# Tuning a helical minibinder against a phosphoesterase

The starting design is an 88-residue minibinder that rests mainly its first and fourth helices against a loop-rich surface of a phosphoesterase from unclassified Candidatus Aminicenantes. All structures and binding effects here come from computation, not experiment.

Target sequence: MIGILADSHDNLDSLRRAVGMFRDNGCGLIIHAGDFVAPFAARELEKAGCPVRAVFGNCDGEREGLRAVLDPLGGVHEEPYLFEYLGKTYLLAHRHERLDALLAKHSPWVLIYGHTHETDIRTEKGTLIINPGEAGGWLSGRSTAAMLDPETRRATIISLA

Starting binder: SDEERFFLTRLSYMKGVNKKEVKKLLKEYRNDFDKFLEKLLEKFKEKYKDEPEMLEYFERFVERVKKMSPEFKKRLLERFEEHVRRRF

Predicted structure:
């Protein structure tokens, strides 16, 4: 399983709940689509016991501190970030404005983004597109994450409340 | 702006203390935003006393906001009041 977060915005309670749920579901990878924001909050992801792939969001100002926490786990990158997992290509972004261009250029197996704080699971031009929603829940009033089965490409939204 | 959204999000995290207490403090101190922030931080410290790194970050956040212009603080307060009203 793959655990997917975005827009956690220093919410330790939500992050700890997400990590617990990801461990309980046997997640082998965590993807974070940006807006952590503080390094100490990002450090909660260490407790998951699996690699992390991440991008910076627009609110991530402490970039050196975030790299220090996330590089040992698998890294944090500028969007767009392409990587392979179990023989499939994933594209990780934060902002949604360039999705059509990114899809046309890369045709990834899965595209993950954040920023809007709204959940989104859909297929477009053969790509599974996922926004896990706002893990922090501060602005939307709903704390959410996503789970992805990398063998079947099935994704679900999970509540962190 | 991205800056205002950042401050609103951080301020909104602090309301996770207790919604009823946040509303009470907001009513009592809405005309003294710096005092409101100080009182909110006191409640935050009580809840998260075992999280010293988090407390240090939010202490610095409060000090940053207190140094912002009166116009910025007024907009931030208005946006926070709206957020609290819509989420209760």
């Amino acid at each position: 399983m793959i655990g997917i977060l975005a827009d956690s915005h220093d919410n330790l309670d939500s992050l700890r709940r997400a990590v617990g749920m990801f461990r309980d579901n046997g997640c082998g990878l965590i993807i974070h689509a940006g807006d952590f924001v503080a390094p100490f909050a990002a450090r909660e992801l260490e407790k998951a016991g699996c690699p992390v792939r991440a991008v910076f969001g627009n609110c991530d100002g402490e970039r050196e501190g975030l790299r220090a926490v996330l590089d040992p786990l698998g890294g944090v990158h500028e969007e767009p970030y392409l990587f392979e997992y179990l023989g499939k290509t994933y594209l990780l972004a934060h902002r949604h404005e360039r999705l059509d261009a990114l899809l046309a250029k890369h045709s990834p197996w899965v595209l993950i983004y954040g920023h809007t704080h709204e959940t989104d699971i859909r297929t477009e031009k053969g790509t599974l597109i996922i926004n896990p929603g706002e893990a922090g829940g501060w602005l939307s009033g709903r704390s959410t994450a996503a789970m992805l089965d990398p063998e079947t490409r099935r994704a679900t939204i999970i509540s962190l409340a | 702006s991205d800056e205002e959204r950042f401050f609103l999000t951080r301020l909104s995290y602090m309301k996770g203390v207790n919604k009823k207490e946040v509303k009470k403090l907001l009513k009592e101190y809405r005309n003294d935003f710096d005092k409101f922030l100080e009182k909110l931080l006191e409640k935050f410290k009580e809840k998260y006393k075992d999280e010293p790194e988090m407390l240090e970050y939010f202490e610095r956040f409060v000090e940053r906001v207190k140094k912002m212009s009166p116009e910025f603080k007024k907009r931030l307060l208005e946006r926070f009041e709206e957020h609290v009203r819509r989420r209760f």

Binder helix 1 lies across target His9, Asp10, Trp138 and Leu139, while helix 4 covers target Phe40. Binder Glu51 and Glu53 pair with target Arg16 and Arg43, and binder His83 and Arg87 reach the backbone of the target's Trp138 loop.

## 1. p.Tyr13Val and p.Met54Val

Applied to the starting design, p.Tyr13Val and p.Met54Val yield a binder predicted to be equivalent. Val13 keeps target Trp138 but loses the tyrosine's hydrogen bonds to the target backbone at Asp10 and Leu12. Val54 touches target Phe40 but no longer Leu12. Those lost contacts seem dispensable here, and the start remains the running best.

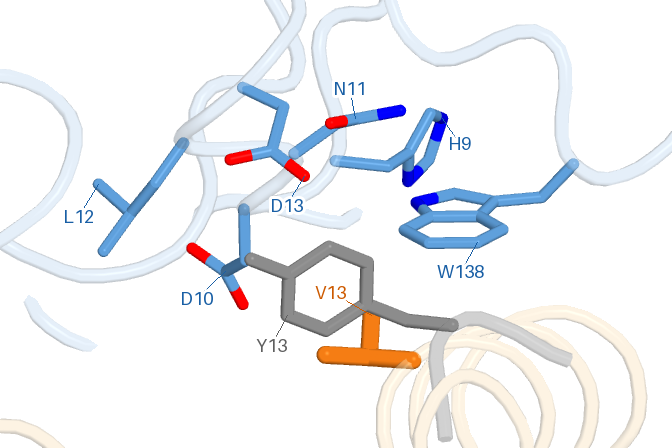
p.Tyr13Val, with the old side chain gray, the new one orange, and target residues including Asp10, Leu12 and Trp138 blue. These views use one predicted model apiece and draw its polar contacts as dashes; the discussion ignores those that don't recur across predictions.

## 2. p.Tyr13Asn

p.Tyr13Asn is expected to make the binder neither tighter nor looser. Asn13 stays against target Trp138 and bonds to the backbone of target His9 instead of Asp10 and Leu12, apparently an even trade. It is not kept.

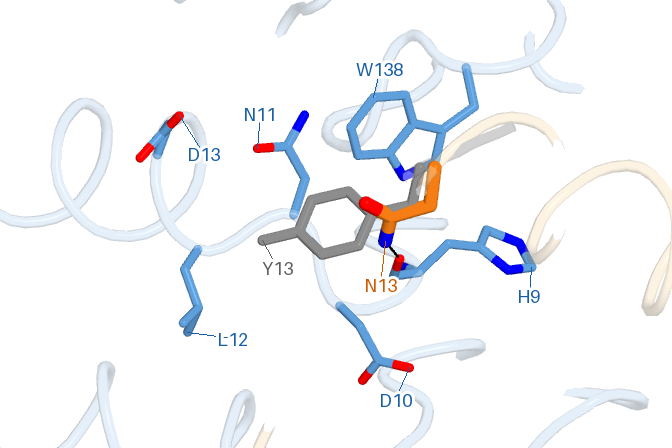
p.Tyr13Asn near target His9, Asp10 and Trp138.

## 3. p.Glu53Thr and p.Tyr57Phe

In the mutant with p.Glu53Thr and p.Tyr57Phe, predicted recognition of the target is poorer. The mutations remove the carboxylate that paired with target Arg43 and the hydroxyl that bonded to target Glu62. Either loss could matter, but the complex cannot be modelled reliably.

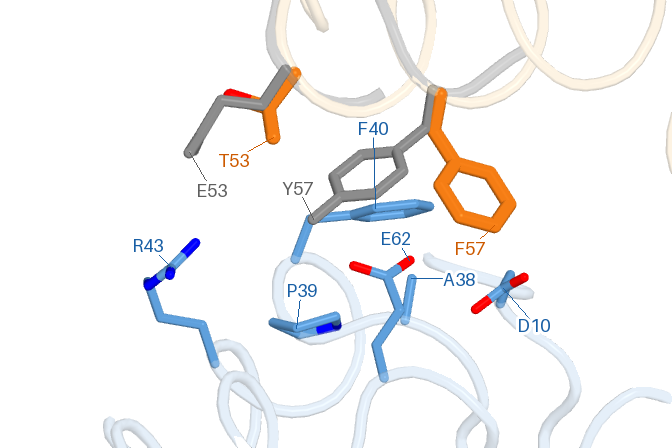
p.Tyr57Phe and p.Glu53Thr near target Phe40, Arg43 and Glu62.

## 4. p.Phe6Tyr and p.Tyr13Asn

Together, p.Phe6Tyr and p.Tyr13Asn yield computed binding on a par with the running best. Tyr6 retains target Cys59 but loses Val37, while Asn13 again finds the target's His9 backbone. Neither mutation is carried forward.

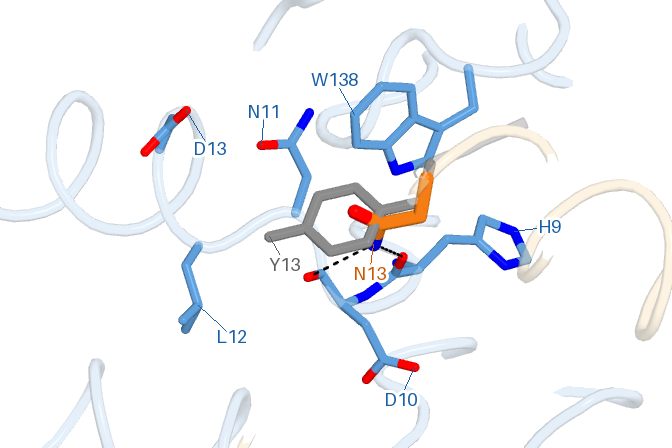
p.Tyr13Asn beside target His9, Asn11 and Trp138.

## 5. p.Arg5Glu and p.Ser12Gly

p.Arg5Glu with p.Ser12Gly is predicted to make a tighter binder, the new running best. Arg5 leaned on target His117 and Leu139, whereas Glu5 hydrogen-bonds to target Asn58 and His117. Those bonds may outweigh repulsion from nearby target Asp7 and Asp35. However, Gly12 also eases off target Trp138, and binder Asp2 and Thr9 gain hydrogen bonds, so the credit goes to the pair.

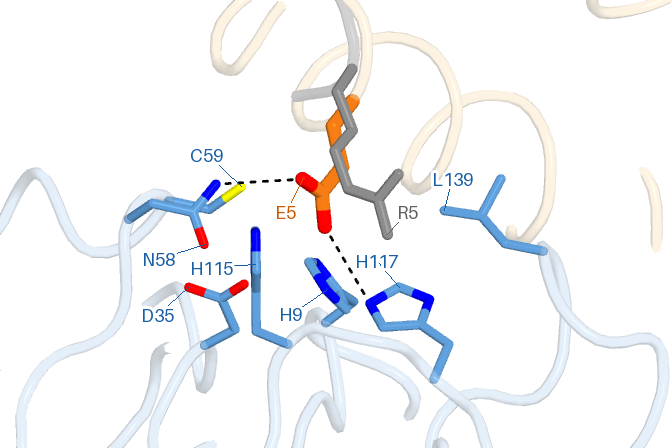
p.Arg5Glu among target Asp35, Asn58 and His117.

## 6. p.Arg10Lys

In the p.Arg10Lys mutant, modelled recognition roughly equals that of the running best. Lysine preserves the salt bridge to target Asp10, suggesting that either positive side chain serves. Arg10 stays.

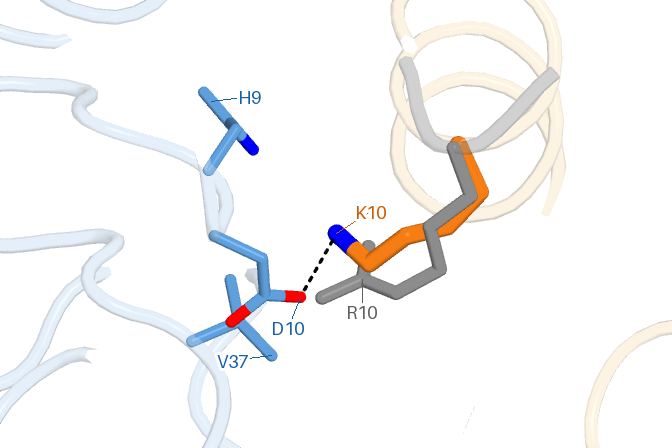
p.Arg10Lys near target His9, Asp10 and Val37.

## 7. p.Arg87Gln

p.Arg87Gln yields a binder of about the same predicted affinity. Arg87 bonded to the backbone of target Leu139 and touched Gly141, while glutamine only grazes that loop. The arginine seems to add little, though it remains.

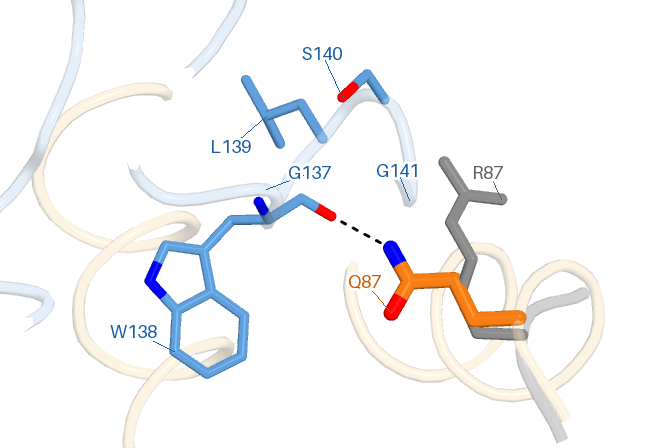
p.Arg87Gln beside target Trp138, Leu139 and Gly141.

## 8. p.Arg10Pro and p.Arg87Val

p.Arg10Pro with p.Arg87Val is expected to loosen binding. No trustworthy placement emerges, so the cause is uncertain. Proline cannot form the salt bridge to target Asp10 and may distort binder helix 1, but the valine could contribute too.

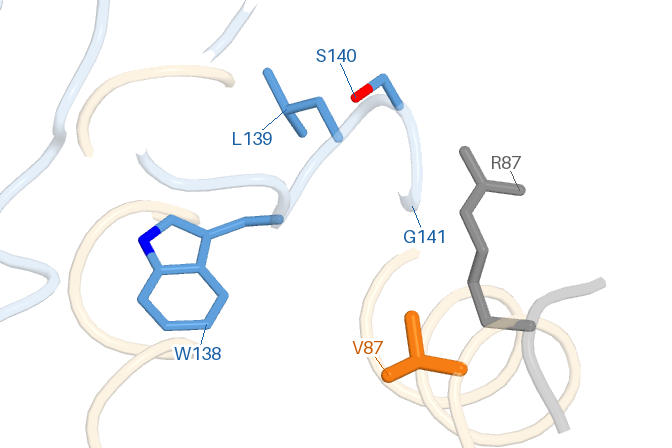
p.Arg87Val beside target Leu139, Ser140 and Gly141.

## 9. p.Glu5His and p.Tyr48Phe

With p.Glu5His and p.Tyr48Phe, computed recognition is poorer than in the running best. Phe48 lacks the hydroxyl that bonded to target Asp13, and His5 may not reproduce the glutamate's bonds to target Asn58 and His117. The model is too uncertain to show the new contacts.

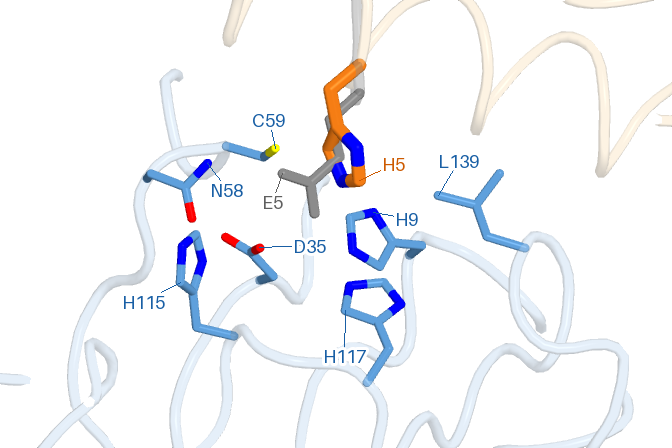
p.Glu5His among target Asp35, Asn58 and His117.

## 10. p.Gly12Ser and p.His83Tyr

Applying p.Gly12Ser and p.His83Tyr yields a looser binder in the prediction. Ser12 presses against target Trp138 again, while Tyr83 bonds to that residue's backbone but gives up the histidine's contact with target Leu139. Binder Glu5 also loses its bond to target Asn58. Extra bulk around the tryptophan may shift the binder.

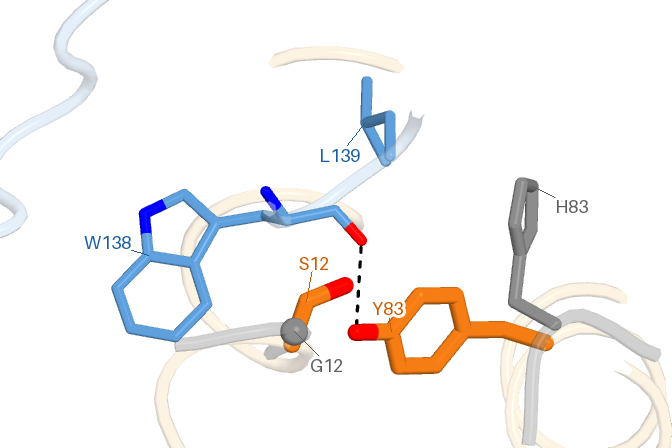
p.His83Tyr and p.Gly12Ser around target Trp138 and Leu139.

## 11. p.Leu8Phe, p.Lys15Arg and p.Phe80Tyr

p.Leu8Phe, p.Lys15Arg and p.Phe80Tyr are predicted to tighten binding, and all join the running best. Leu8 touched target Leu139 and made a backbone hydrogen bond with Trp138, whereas Phe8 nestles against both. Arg15 and Tyr80 maintain contact with that tryptophan, and binder Tyr13 gains bonds to target Glu134 and the Gly136 backbone. Fuller aromatic cover of this hydrophobic loop plausibly helps, though no mutation is tested alone.

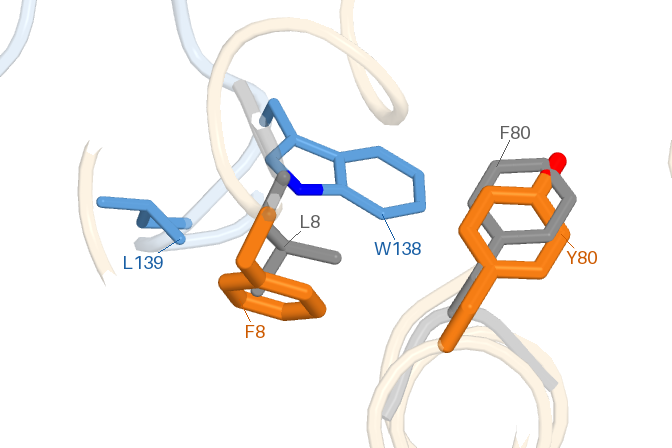
p.Leu8Phe and p.Phe80Tyr around target Trp138 and Leu139.

## 12. p.Gly12Thr, p.Arg15Phe and p.His83Asp

In the mutant carrying p.Gly12Thr, p.Arg15Phe and p.His83Asp, predicted recognition declines. Thr12 meets target Trp138 more fully than glycine did, but binder Phe8 loses it, and neither Phe15 nor Asp83 holds a lasting target contact. The cluster around the tryptophan appears to come apart.

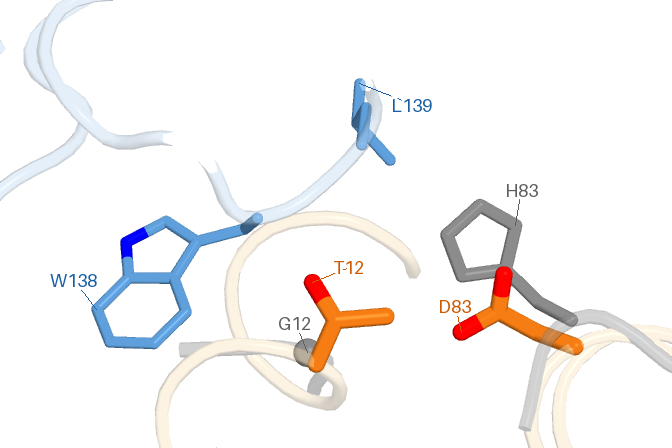
p.His83Asp and p.Gly12Thr around target Trp138 and Leu139.

## 13. p.Tyr13Phe and p.Arg87Trp

p.Tyr13Phe and p.Arg87Trp yield a binder computed to match the running best, which stands. Phe13 touches only target Asn11, losing the tyrosine's bonds to target Glu134 and the nearby backbone. Trp87 lets go of target Ser140. These hydrogen bonds seem to bring little net benefit.

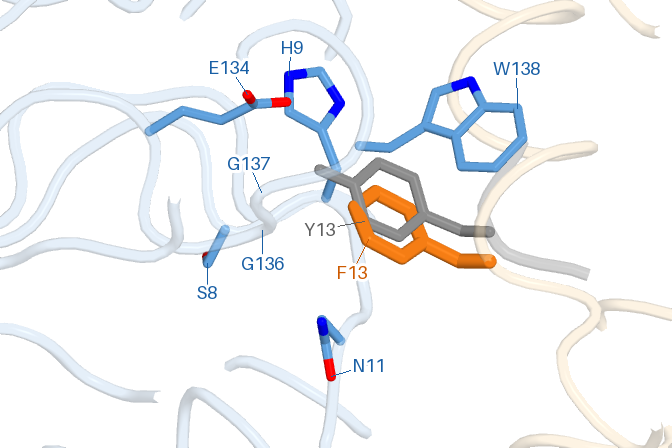
p.Tyr13Phe near target Asn11, Glu134 and Trp138.

## 14. p.Arg60Lys and p.His83Tyr

p.Arg60Lys with p.His83Tyr is expected to make the binder looser. Binder position 60 has no persistent target contact either way. Tyr83 keeps the bond to the target's Trp138 backbone but again loses Leu139, and binder Phe8 slips off the tryptophan. Together with mutant 10, this casts suspicion on the tyrosine without isolating it.

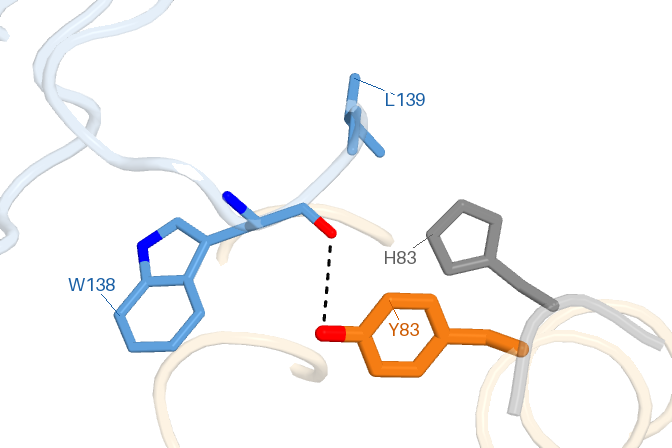
p.His83Tyr beside target Trp138 and Leu139.

## 15. p.Glu51Tyr and p.Met54Tyr

With p.Glu51Tyr and p.Met54Tyr, predicted recognition is far poorer. Glu51 formed a salt bridge with target Arg16, and Met54 lay against target Leu12 and Phe40. The tyrosines remove that charge and may crowd the patch, but there is no dependable structure to confirm it.

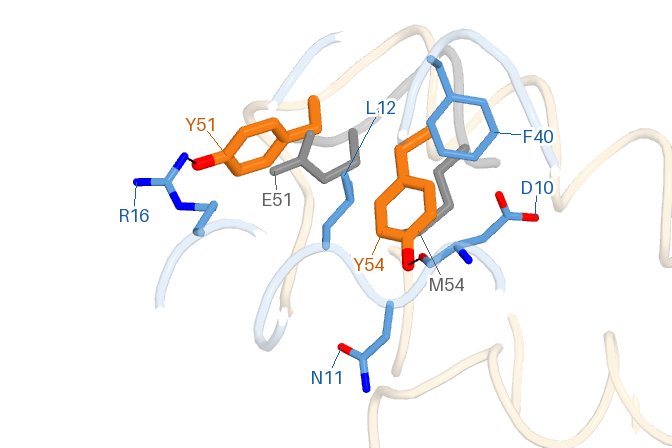
p.Met54Tyr and p.Glu51Tyr near target Leu12, Arg16 and Phe40.

## 16. p.Tyr13Asn

p.Tyr13Asn, applied to this binder, yields far tighter predicted binding and is kept. The tyrosine's broad network gives way to a hydrogen bond with the target's His9 backbone. Binder Asp2 regains target Asn58, and binder Tyr57 reaches target Pro39.

The same mutation is neutral in mutant 2, so its value depends on the mutations adopted since. A smaller residue may let the remodelled binder settle better, but the contacts do not explain so large a gain.

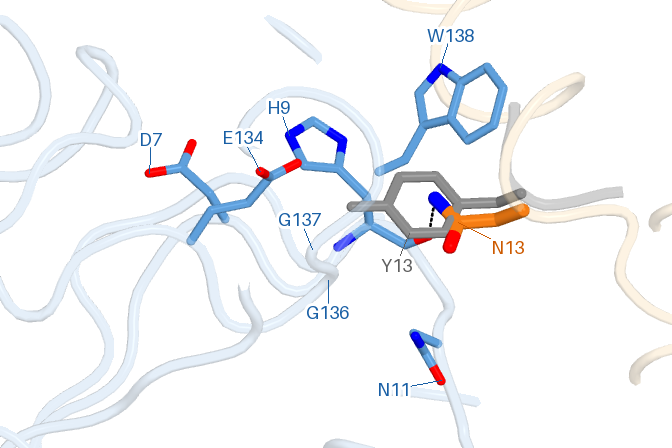
p.Tyr13Asn near target His9, Glu134 and Trp138.

## 17. p.Asn13Gln and p.Val22Lys

p.Asn13Gln with p.Val22Lys is computed to make the binder tighter, and both carry forward. The longer amide trades the target's His9 backbone for bonds to target Asn11 and the Gly136 backbone, while resting on His9. Lys22 brushes target Trp138, where valine made no stable contact, and binder Phe88 gains target Ser140 and Gly141. Glutamine's reach across both loops may help, but Lys22 could share the credit.

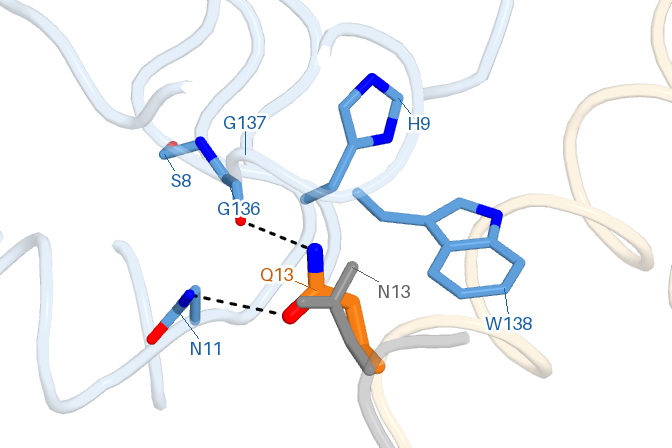
p.Asn13Gln among target His9, Asn11 and Gly136.

## 18. p.Met54Ala and p.Tyr80Phe

In the mutant with p.Met54Ala and p.Tyr80Phe, modelled recognition is poorer. Ala54 keeps target Phe40 but misses Leu12, while Phe80 still touches target Trp138. Binder Tyr57 loses target Glu62, and binder Phe58 loses target Asp10. Valine also misses Leu12 in mutant 1 without penalty, so wider loosening of helix 4, or the missing hydroxyl at position 80, may be responsible.

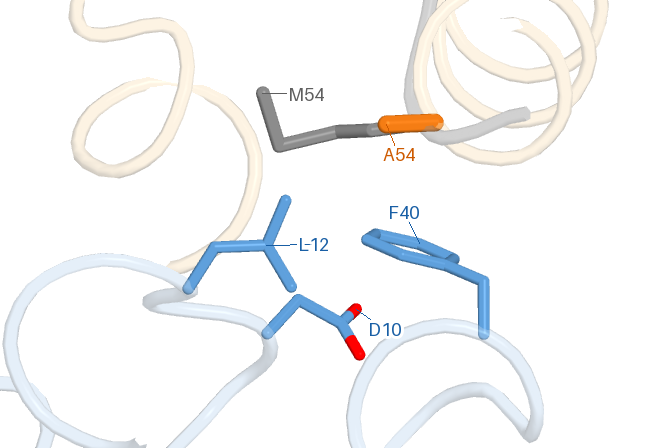
p.Met54Ala near target Asp10, Leu12 and Phe40.

## What this target wants from a binder

The overall best is mutant 17, predicted to bind far better than the start. It carries p.Arg5Glu, p.Leu8Phe, p.Ser12Gly, p.Tyr13Gln, p.Lys15Arg, p.Val22Lys and p.Phe80Tyr.

Final binder: SDEEEFFFTRLGQMRGVNKKEKKKLLKEYRNDFDKFLEKLLEKFKEKYKDEPEMLEYFERFVERVKKMSPEFKKRLLERYEEHVRRRF

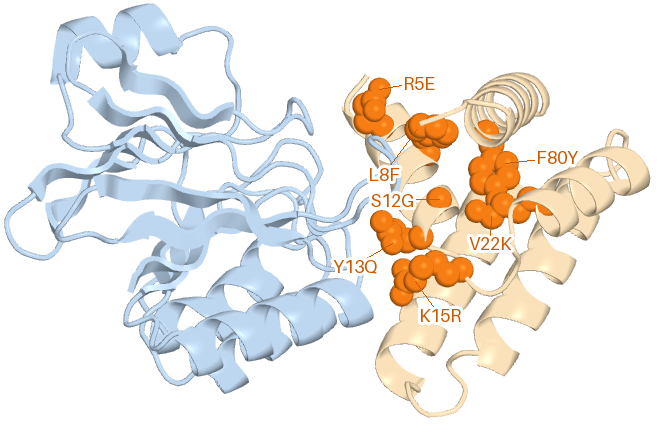
The final complex, with the target pale blue, the binder pale orange and side chains that differ from the start as orange spheres.

The predictions favor surrounding the target's Trp138 loop with rings, namely binder Phe8, Tyr80, His83 and Phe88, alongside glycine at position 12 and glutamate at 5. In that setting, binder position 13 does best with an amide near target His9.

They also favor complementary charges: binder Arg10 and Arg15 opposite target Asp10 and Asp13, and binder Glu51 and Glu53 opposite target Arg16 and Arg43. Binder Met54 supplies flexible hydrophobic cover for target Leu12 and Phe40, while binder Tyr48 and Tyr57 hydrogen-bond to target Asp13 and Glu62. Binder position 87 appears tolerant.

The changes to avoid are all inferred from combined mutations: proline at binder position 10, tyrosine or aspartate at 83, alanine at 54, stripping the polar groups from 53 and 57, and above all tyrosines at 51 and 54 together.